# Nanobody against a Dabb family protein: a step-by-step design review

The target is a Dabb family protein from Eubacteriales, possibly one domain of a larger protein. The binder is a nanobody of 123 residues. Both chains are numbered sequentially from their first residue, so binder numbers don't follow an antibody scheme.

Target sequence: MIRHIVAWAHQKGFSAEENQHNAQKVKETLEALKGQIEGVVELEVLIDPLDTSDKSVMLISLFASQAALAAYQVHPAHLEAAGFVKSVMEERICLDFDLG

Starting nanobody: QVQLQESGGGLVQAGSSLRLACAATGSLFSRSFMGWYRQAPGKQRGMVAIITSRLEPAYADSVKGRFTISRDNAKNTVYLQMNSLKPEDTATYYCHAVELDRNGNPLDASQYWGQGTQVTVSS

Backbone model:
């Protein structure tokens, strides 16, 4: 099982209301991928950080194998969703762990 | 300026085999994940198989054990060997390439599609 975690900050230049709207759209767009892409075991996006959080939006997901994660990353639906995320988010970090 | 060219489609009877080929430009081939997707009328385009140089190939559950994806680096070509074909395999098959950076992340909307090749499997 592969644990795939991605986190972002909001791009500068958006209002607080725009940031909240954008985060909601990121959540909806990415979570919909579970129904569109074969091999996604878990996928959740968290969008309401505490004040102690360094990042504002987090995707937490689970895949059966590295090959399943690779298929997800290059899937056309994911590429479209990633394009939207890049338009509103920045400072992306990614953590991938093999859970065995 | 064609970067991906599919071939090998056709009309066959159930139980038959076909081999699809996708030739890529050398620079695209060497820096991309490559794969096959298919689309039947009225359906969304679905993954069939993908291949990299470093990982085991990935397959849709519906084709596991029947289809095999492979690479020929000398010819900059990816193949899809399709055995035990069924009528539900009838679709347009598209070659797909996605450019990745050194960390394995996709570049900004840097994906390429072939024009498609039709596979029709009659009962």
């Amino acid at each position: 099982m592969i644990r795939h975690i991605v986190a972002w900050a909001h791009q500068k230049g958006f209002s607080a209301e725009e940031n909240q709207h954008n985060a909601q759209k990121v959540k909806e767009t990415l979570e919909a991928l579970k129904g569109q892409i074969e091999g996604v075991v878990e996928l959740e996006v968290l969008i309401d950080p505490l004040d102690t959080s360094d990042k504002s939006v987090m995707l937490i997901s689970l895949f059966a194998s590295q090959a399943a994660l690779a298929a997800y990353q290059v899937h056309p639906a994911h590429l479209e969703a990633a394009g939207f995320v890049k338009s509103v988010m920045e400072e992306r970090i990614c953590l991938d762990f093999d859970l065995g | 300026q064609v970067q991906l060219q599919e071939s090998g489609g056709g009309l066959v009877q159930a139980g038959s085999s076909l081999r699809l080929a996708c030739a890529a430009t050398g620079s695209l081939f060497s820096r991309s994940f490559m794969g096959w997707y298919r689309q039947a009328p009225g359906k969304q385009r679905g993954m069939v198989a993908i291949i990299t140089s470093r990982l085991e190939p990935a397959y849709a559950d519906s084709v596991k054990g029947r289809f095999t994806i492979s690479r020929d680096n000398a010819k900059n070509t990816v193949y899809l060997q399709m055995n035990s074909l069924k009528p539900e395999d009838t679709a347009t098959y598209y070659c797909h390439a996605v450019e990745l950076d050194r960390n394995g992340n996709p570049l900004d909307a840097s994906q390429y599609w072939g024009q498609g090749t039709q596979v029709t499997v009659s009962s």

Every structure and every outcome below was computed; nothing here was measured at the bench.

The starting design sat mainly on helical target residues between Gln66 and Leu79. In CDR1, Phe33 packed on target Ala70 and Val74. In CDR2, Ile50 covered Ala70, Ala71 and Val74, Leu55 met Gln66, and Ala58 met Ala67. CDR3 supplied His96 against Pro76, Val98 against Val74 and Leu79, and Pro106 and Gln111 against Leu79, while Asp108 formed a salt bridge with target Lys86. Framework residues Tyr37 and Trp113 also packed on Pro76. Framework Asp61 made a backbone hydrogen bond to target Glu38, although their two negative charges lay close together.

Each step below changed the best design so far, called the parent.

## Step 1: F33W + P106Q + Q111M

Three binder residues changed together. Phe33 in CDR1 had packed on target Ala70 and Val74; Pro106 and Gln111, both in CDR3, had packed on Leu79.

Predicted affinity decreased sharply, and the parent was kept. The model did not place the variant reliably, so there were no new contacts to interpret. Neither the larger aromatic at 33 nor either CDR3 change can be singled out.

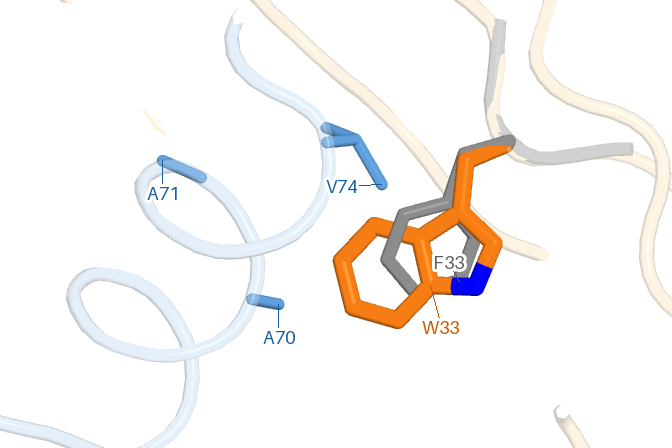
F33W, with the old side chain in gray, the new one in orange and target residues Ala70, Ala71 and Val74 in blue, the variant laid onto the earlier design's pose. These views use one predicted model apiece and draw its polar contacts as dashes; the text goes by what most predictions agree on, which may be fewer bonds.

## Step 2: L55D + Q111E

Leu55 in CDR2 had packed on target Gln66, and Gln111 in CDR3 on Leu79. Both became acidic.

The pair was less likely to bind, by the model, and was not carried forward. Asp55 held no lasting contact with the target, while Glu111 still lay against Leu79. A charged group beside a greasy leucine is probably a poor match, but the drop can't be divided between the two changes.

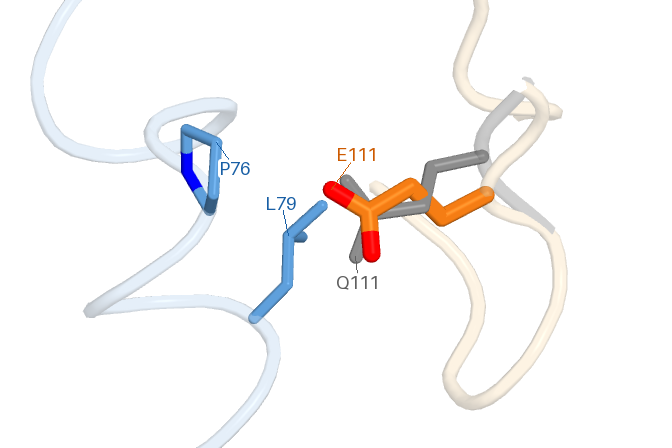
Q111E beside target residues Pro76 and Leu79.

## Step 3: F33L + L55F + V98I

This step altered all three CDRs. Phe33 had covered target Ala70 and Val74, Leu55 had met Gln66, and Val98 in CDR3 had packed on Val74 and Leu79. All three replacements were hydrophobic.

The combination was predicted to be harmful, and the parent stood. Its position on the target was too uncertain to read contacts from, so the structure offers no explanation.

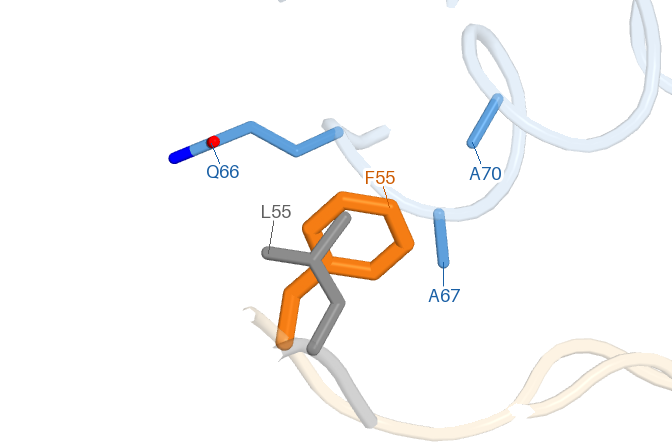
L55F near target residues Gln66, Ala67 and Ala70.

## Step 4: A58F

Only position 58 in CDR2 changed. The small Ala58 had packed on target Ala67 alone.

Predicted affinity increased by a large margin, and A58F became the new parent. Phe58 reached Glu38, Ala67, Ala68 and Ala71. The likely reason is size: a broad aromatic ring can cover a patch of small alanines that a methyl group leaves mostly exposed. As a single change, this result belongs to position 58.

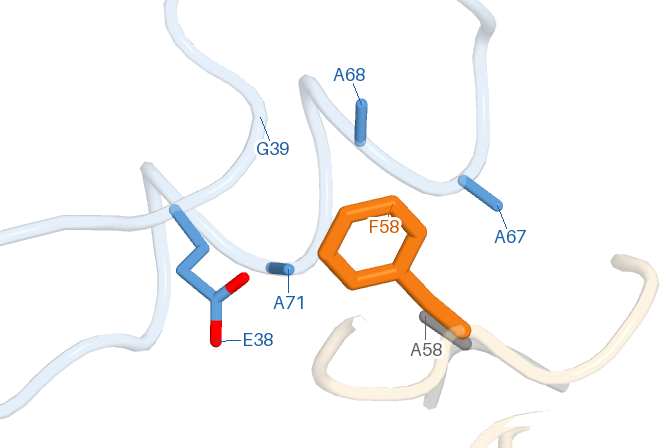
A58F with target residues Glu38, Gly39, Ala67, Ala68 and Ala71.

## Step 5: Q111R

Gln111, near the end of CDR3, had packed on target Leu79. Here it alone became arginine.

The variant was much less likely to bind, by the model, so the parent remained. No dependable placement came out of the prediction. A positive charge probably suits the hydrophobic surface of Leu79 poorly, though without a trusted pose that remains an inference.

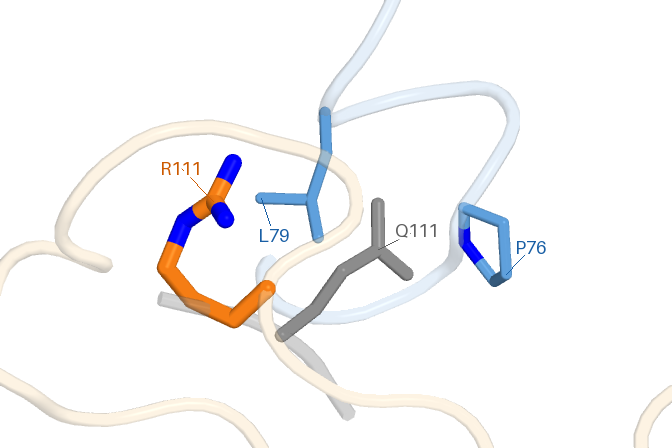
Q111R near target residues Pro76 and Leu79.

## Step 6: L28I + L100V

Leu28 in CDR1 and Leu100 in CDR3 each lost a little bulk or changed shape. Neither had made a steady contact with the target.

Together they were predicted to be helpful, and both were carried forward. Ile28 still stood clear of the target, and Val100 only grazed Val74. The larger difference lay at the unchanged Asn105, which now hydrogen-bonded to target Gln73 and Arg92, while Val98 lost its packing on Leu79. Those polar bonds may account for the gain, but which change brought them about is unknown.

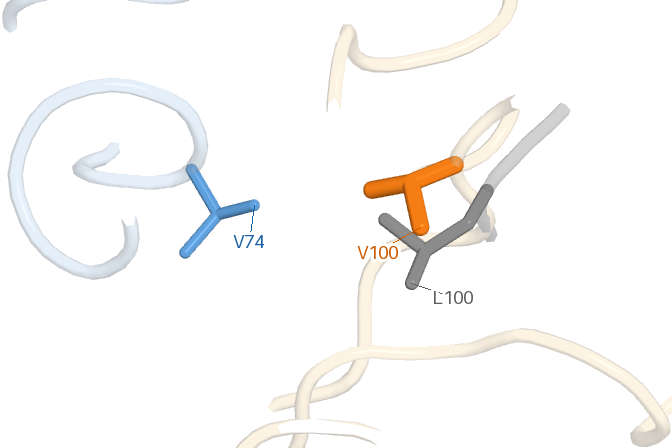
L100V beside target residue Val74.

## Step 7: S53P + F58A

Both changes fell in CDR2. Ser53 had no steady target contact; Phe58 packed on target Glu38, Ala67, Ala68 and Ala71.

Predicted affinity decreased greatly, and the parent was retained. Pro53 also touched nothing steadily, and Ala58 kept only Ala67. Asn105 lost both hydrogen bonds, though Val98 regained Leu79. Losing the broad Phe58 surface probably contributed, but S53P came with it and can't be excluded.

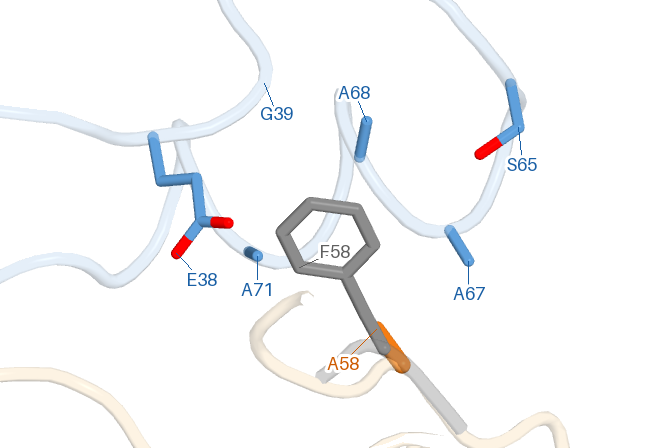
F58A with target residues Glu38, Gly39, Ser65, Ala67, Ala68 and Ala71.

## Step 8: F33Q + V100L + N105G

Phe33 packed on target Ala70 and Val74, Val100 grazed Val74, and Asn105 hydrogen-bonded to Gln73 and Arg92. All three were replaced at once.

The trio was predicted to be strongly harmful, and none of it was kept. Gln33 held only Val74, Leu100 had no steady contact, and Gly105, which has no side chain to offer a hydrogen bond, lost both partners. Pro106 also came away from Gln73. The contacts agree with the drop without showing which change mattered most.

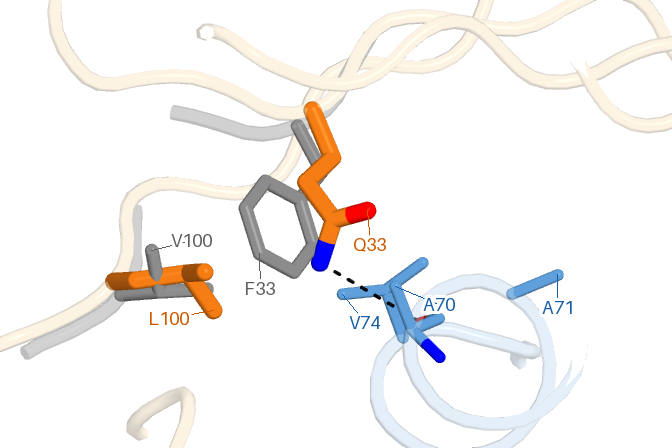
F33Q and V100L near target residues Ala70, Ala71 and Val74.

## Step 9: F33L + N105I

Position 33 again became leucine, now alongside a change at 105. Phe33 packed on target Ala70 and Val74; Asn105 hydrogen-bonded to Gln73 and Arg92.

This version was less likely to bind, by the model, and the parent stayed in place. Leu33 kept both of its neighbors, whereas Ile105 merely brushed Gln73 and Arg92. Pro106 gained packing on Val74. Isoleucine's side chain cannot hydrogen-bond, which probably hurt here, though F33L may have contributed.

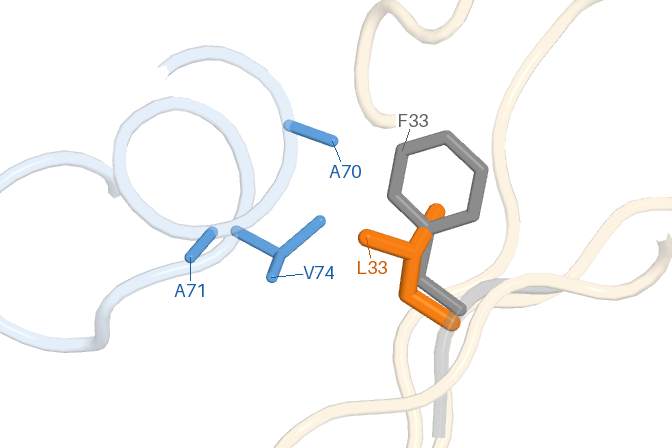
F33L with target residues Ala70, Ala71 and Val74.

## Step 10: Q111W

Gln111 packed on target Leu79, and this time it alone became tryptophan.

The change was predicted to be harmless, with affinity about level; the parent was left as it was. Trp111 packed on the same Leu79. A large, uncharged aromatic seems able to replace glutamine here without adding anything the model rewards.

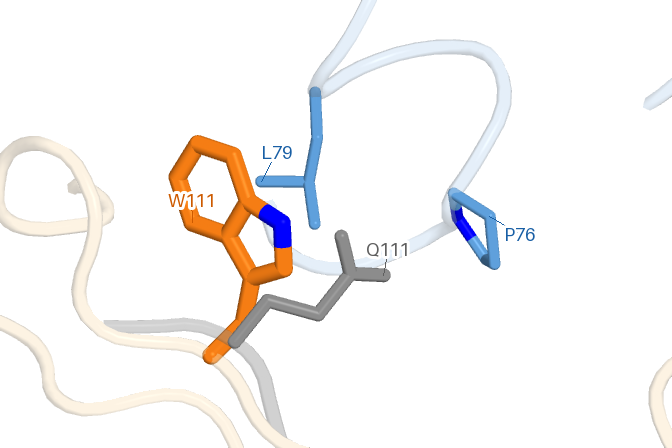
Q111W beside target residues Pro76 and Leu79.

## Step 11: F58I

Phe58 packed on target Glu38, Ala67, Ala68 and Ala71. It was the only residue altered, to isoleucine.

Predicted affinity fell steeply, and Phe58 stayed in the parent. Ile58 held only Ala67. Elsewhere, Phe33 lost Ala70 and Asn105 lost both hydrogen bonds, while Asp61 packed on Glu38 and Val98 on Leu79. Isoleucine is hydrophobic too, so greasiness alone appears insufficient; the breadth of the aromatic ring probably matters.

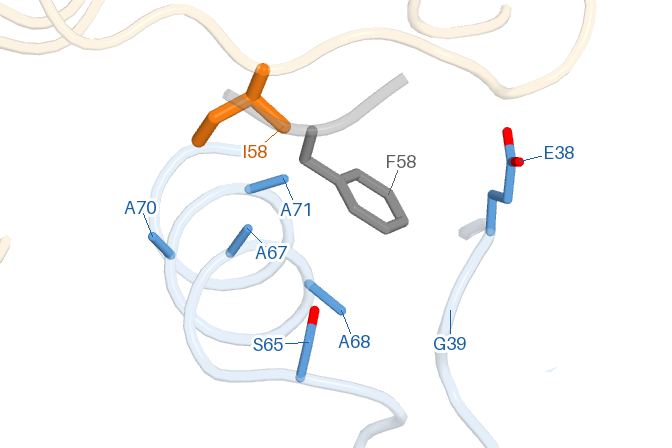
F58I with target residues Glu38, Gly39, Ser65, Ala67, Ala68, Ala70 and Ala71.

## Step 12: V98W + G104K

Both changes were in CDR3. Val98 packed on target Val74, and Gly104 lightly touched Gln73.

The pair was much less likely to bind, by the model, and was dropped. The whole binder shifted. Trp98 met Ala70 and Val74, and the backbone of Lys104 hydrogen-bonded to Arg92. Ile50 and Thr52 gained alanine contacts, but Phe33 lost Val74, and both Tyr37 and His96 lost Pro76. The bulk of tryptophan may have forced the move, though G104K is an equally open possibility.

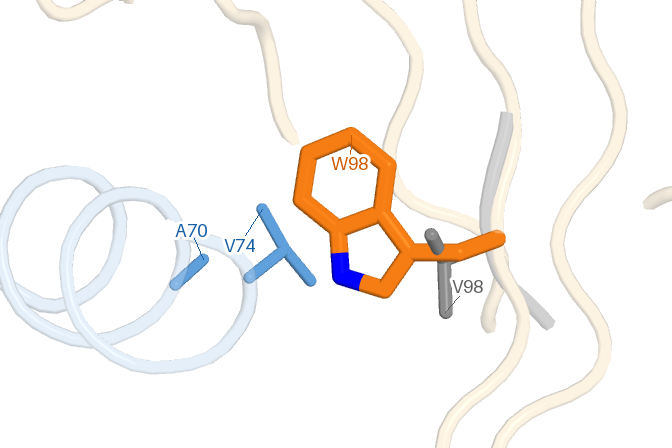
V98W with target residues Ala70 and Val74, the old binder laid onto the new pose.

## Step 13: P57S + F58I

Pro57 only brushed target Ala67, while its neighbor Phe58 packed on Glu38, Ala67, Ala68 and Ala71.

The two together were predicted to be very harmful, and the parent was unchanged. Ser57 had no steady contact and Ile58 kept only Ala67. Asn105 again lost its hydrogen bonds. F58I alone had already produced a large drop, so the narrower side chain probably explains much of this one; the effect of P57S remains unclear.

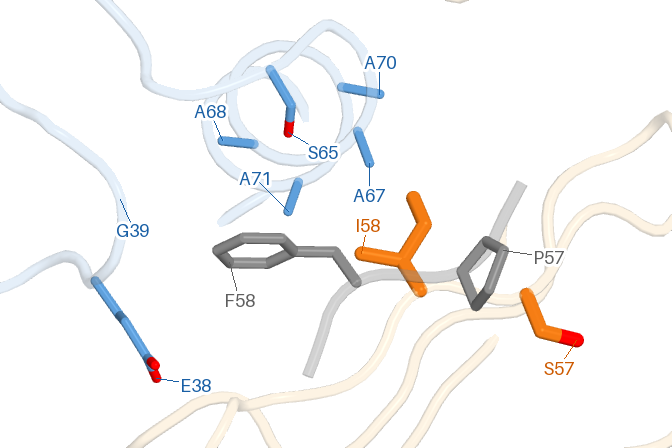
F58I and P57S with target residues Glu38, Gly39, Ser65, Ala67, Ala68, Ala70 and Ala71.

## Step 14: G104P

Gly104 in CDR3 made slight contact with target Gln73. It alone was replaced, by proline.

Predicted affinity dropped heavily, and glycine was kept. Pro104 lost the contact with Gln73. Asn105 now packed on Arg92 instead of hydrogen-bonding to it and Gln73, and Pro106 moved from Leu79 to His78. Proline is far more rigid than glycine, which probably disturbed the loop around it.

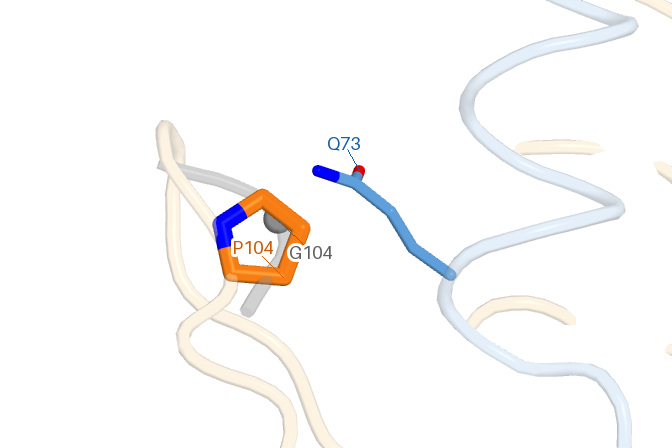
G104P near target residue Gln73.

## Step 15: F33V + S53L + L55D

Phe33 packed on target Ala70 and Val74. Ser53 and Leu55, both in CDR2, had no steady target contact in this parent.

The set was more likely to bind, by the model, and all three changes were carried forward. Val33 kept Val74 but not Ala70, and Leu53 and Asp55 still made no steady contact. Val98 regained Leu79, while Asn105 lost its bond to Gln73. These mixed contacts don't clearly explain the gain, and no one change can claim it.

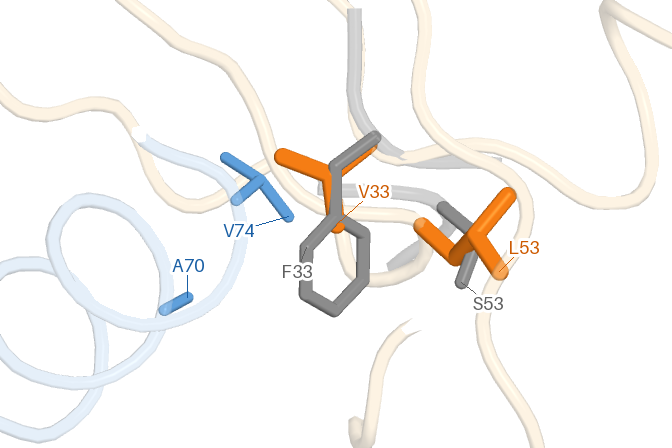
F33V and S53L with target residues Ala70 and Val74.

## Step 16: T52W + Q111I

Thr52 in CDR2 lightly touched target Ala70, and Gln111 packed on Leu79.

The pair was predicted to be harmful, so the parent held. Trp52, despite its size, touched Ala70 no more firmly, and Ile111 still packed on Leu79. Val98 lost its own contact with Leu79, a possible part of the cause, but the two changes were not separated.

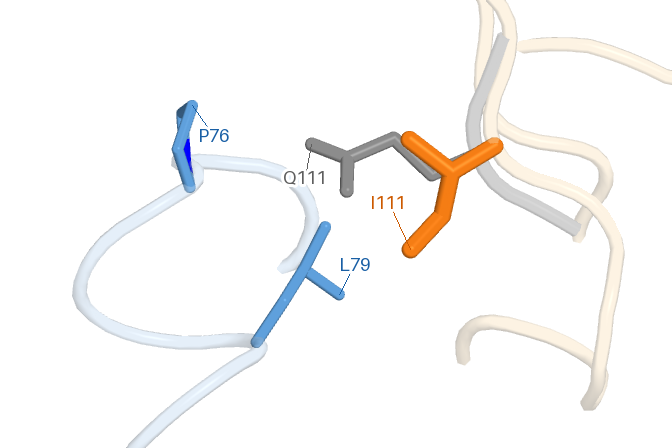
Q111I beside target residues Pro76 and Leu79.

## Step 17: H96A + V98L + D108I

All three changes were in CDR3. His96 packed on target Pro76, Val98 on Val74 and Leu79, and Asp108 formed a salt bridge with Lys86.

Predicted affinity decreased severely, and the parent was kept. Ala96 no longer reached Pro76, Leu98 held both of its neighbors, and Ile108 only skimmed Leu79. The side chain of Gln111 left Leu79 and hydrogen-bonded to the backbone of Val74. An uncharged isoleucine cannot pair with Lys86, a likely contributor, but the loss of His96 came in the same step.

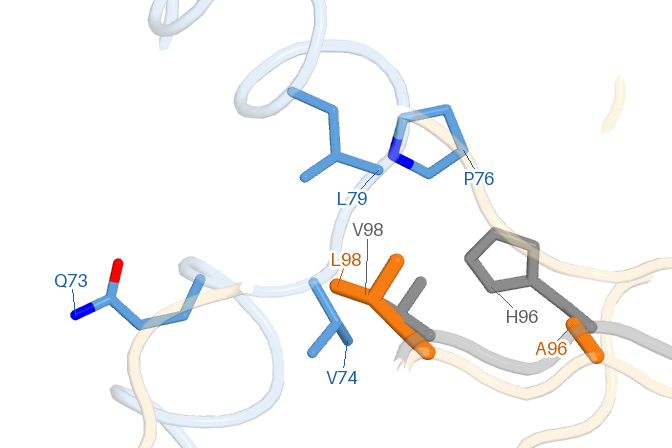
V98L and H96A with target residues Gln73, Val74, Pro76 and Leu79.

## The final design

The best design was the parent from step 15. It combined L28I, F33V, S53L, L55D, A58F and L100V, and its predicted affinity was far above that of the start.

Final nanobody: QVQLQESGGGLVQAGSSLRLACAATGSIFSRSVMGWYRQAPGKQRGMVAIITLRDEPFYADSVKGRFTISRDNAKNTVYLQMNSLKPEDTATYYCHAVEVDRNGNPLDASQYWGQGTQVTVSS

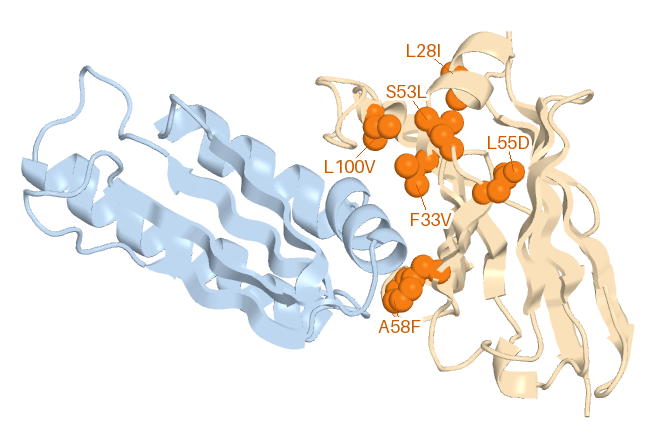
The whole final complex, with the target in pale blue, the binder in pale orange and the side chains that differ from the start as orange spheres.

## What this target wants from a binder

The clearest lesson is at position 58. The predictions favor a phenylalanine there, spread over target Ala67, Ala68 and Ala71 and reaching Glu38; isoleucine alone was much worse, and alanine fared badly both before the gain and when it returned alongside S53P.

Around Val74, Pro76 and Leu79, the predictions favor a compact, mostly hydrophobic surface. Val98, His96, Tyr37 and Trp113 supply it in the final design. Every replacement tried at 98 came in a losing combination, so valine is the safe choice rather than a proven need. Position 33 is less settled: valine appeared in a winning set, while tryptophan, leucine and glutamine appeared only in losing ones.

At 111, facing Leu79, glutamine and tryptophan scored alike. Arginine alone was strongly disfavored, and glutamate was in a losing pair, so charge is best avoided there.

Polar partners matter at the edges. The predictions favor keeping Asp108 opposite target Lys86 and Asn105 near Arg92, though replacements at both were tested only with other changes. Gly104 should stay, since proline alone was very costly. Asp61 still sits close to the like-charged Glu38, a weakness that no step tested.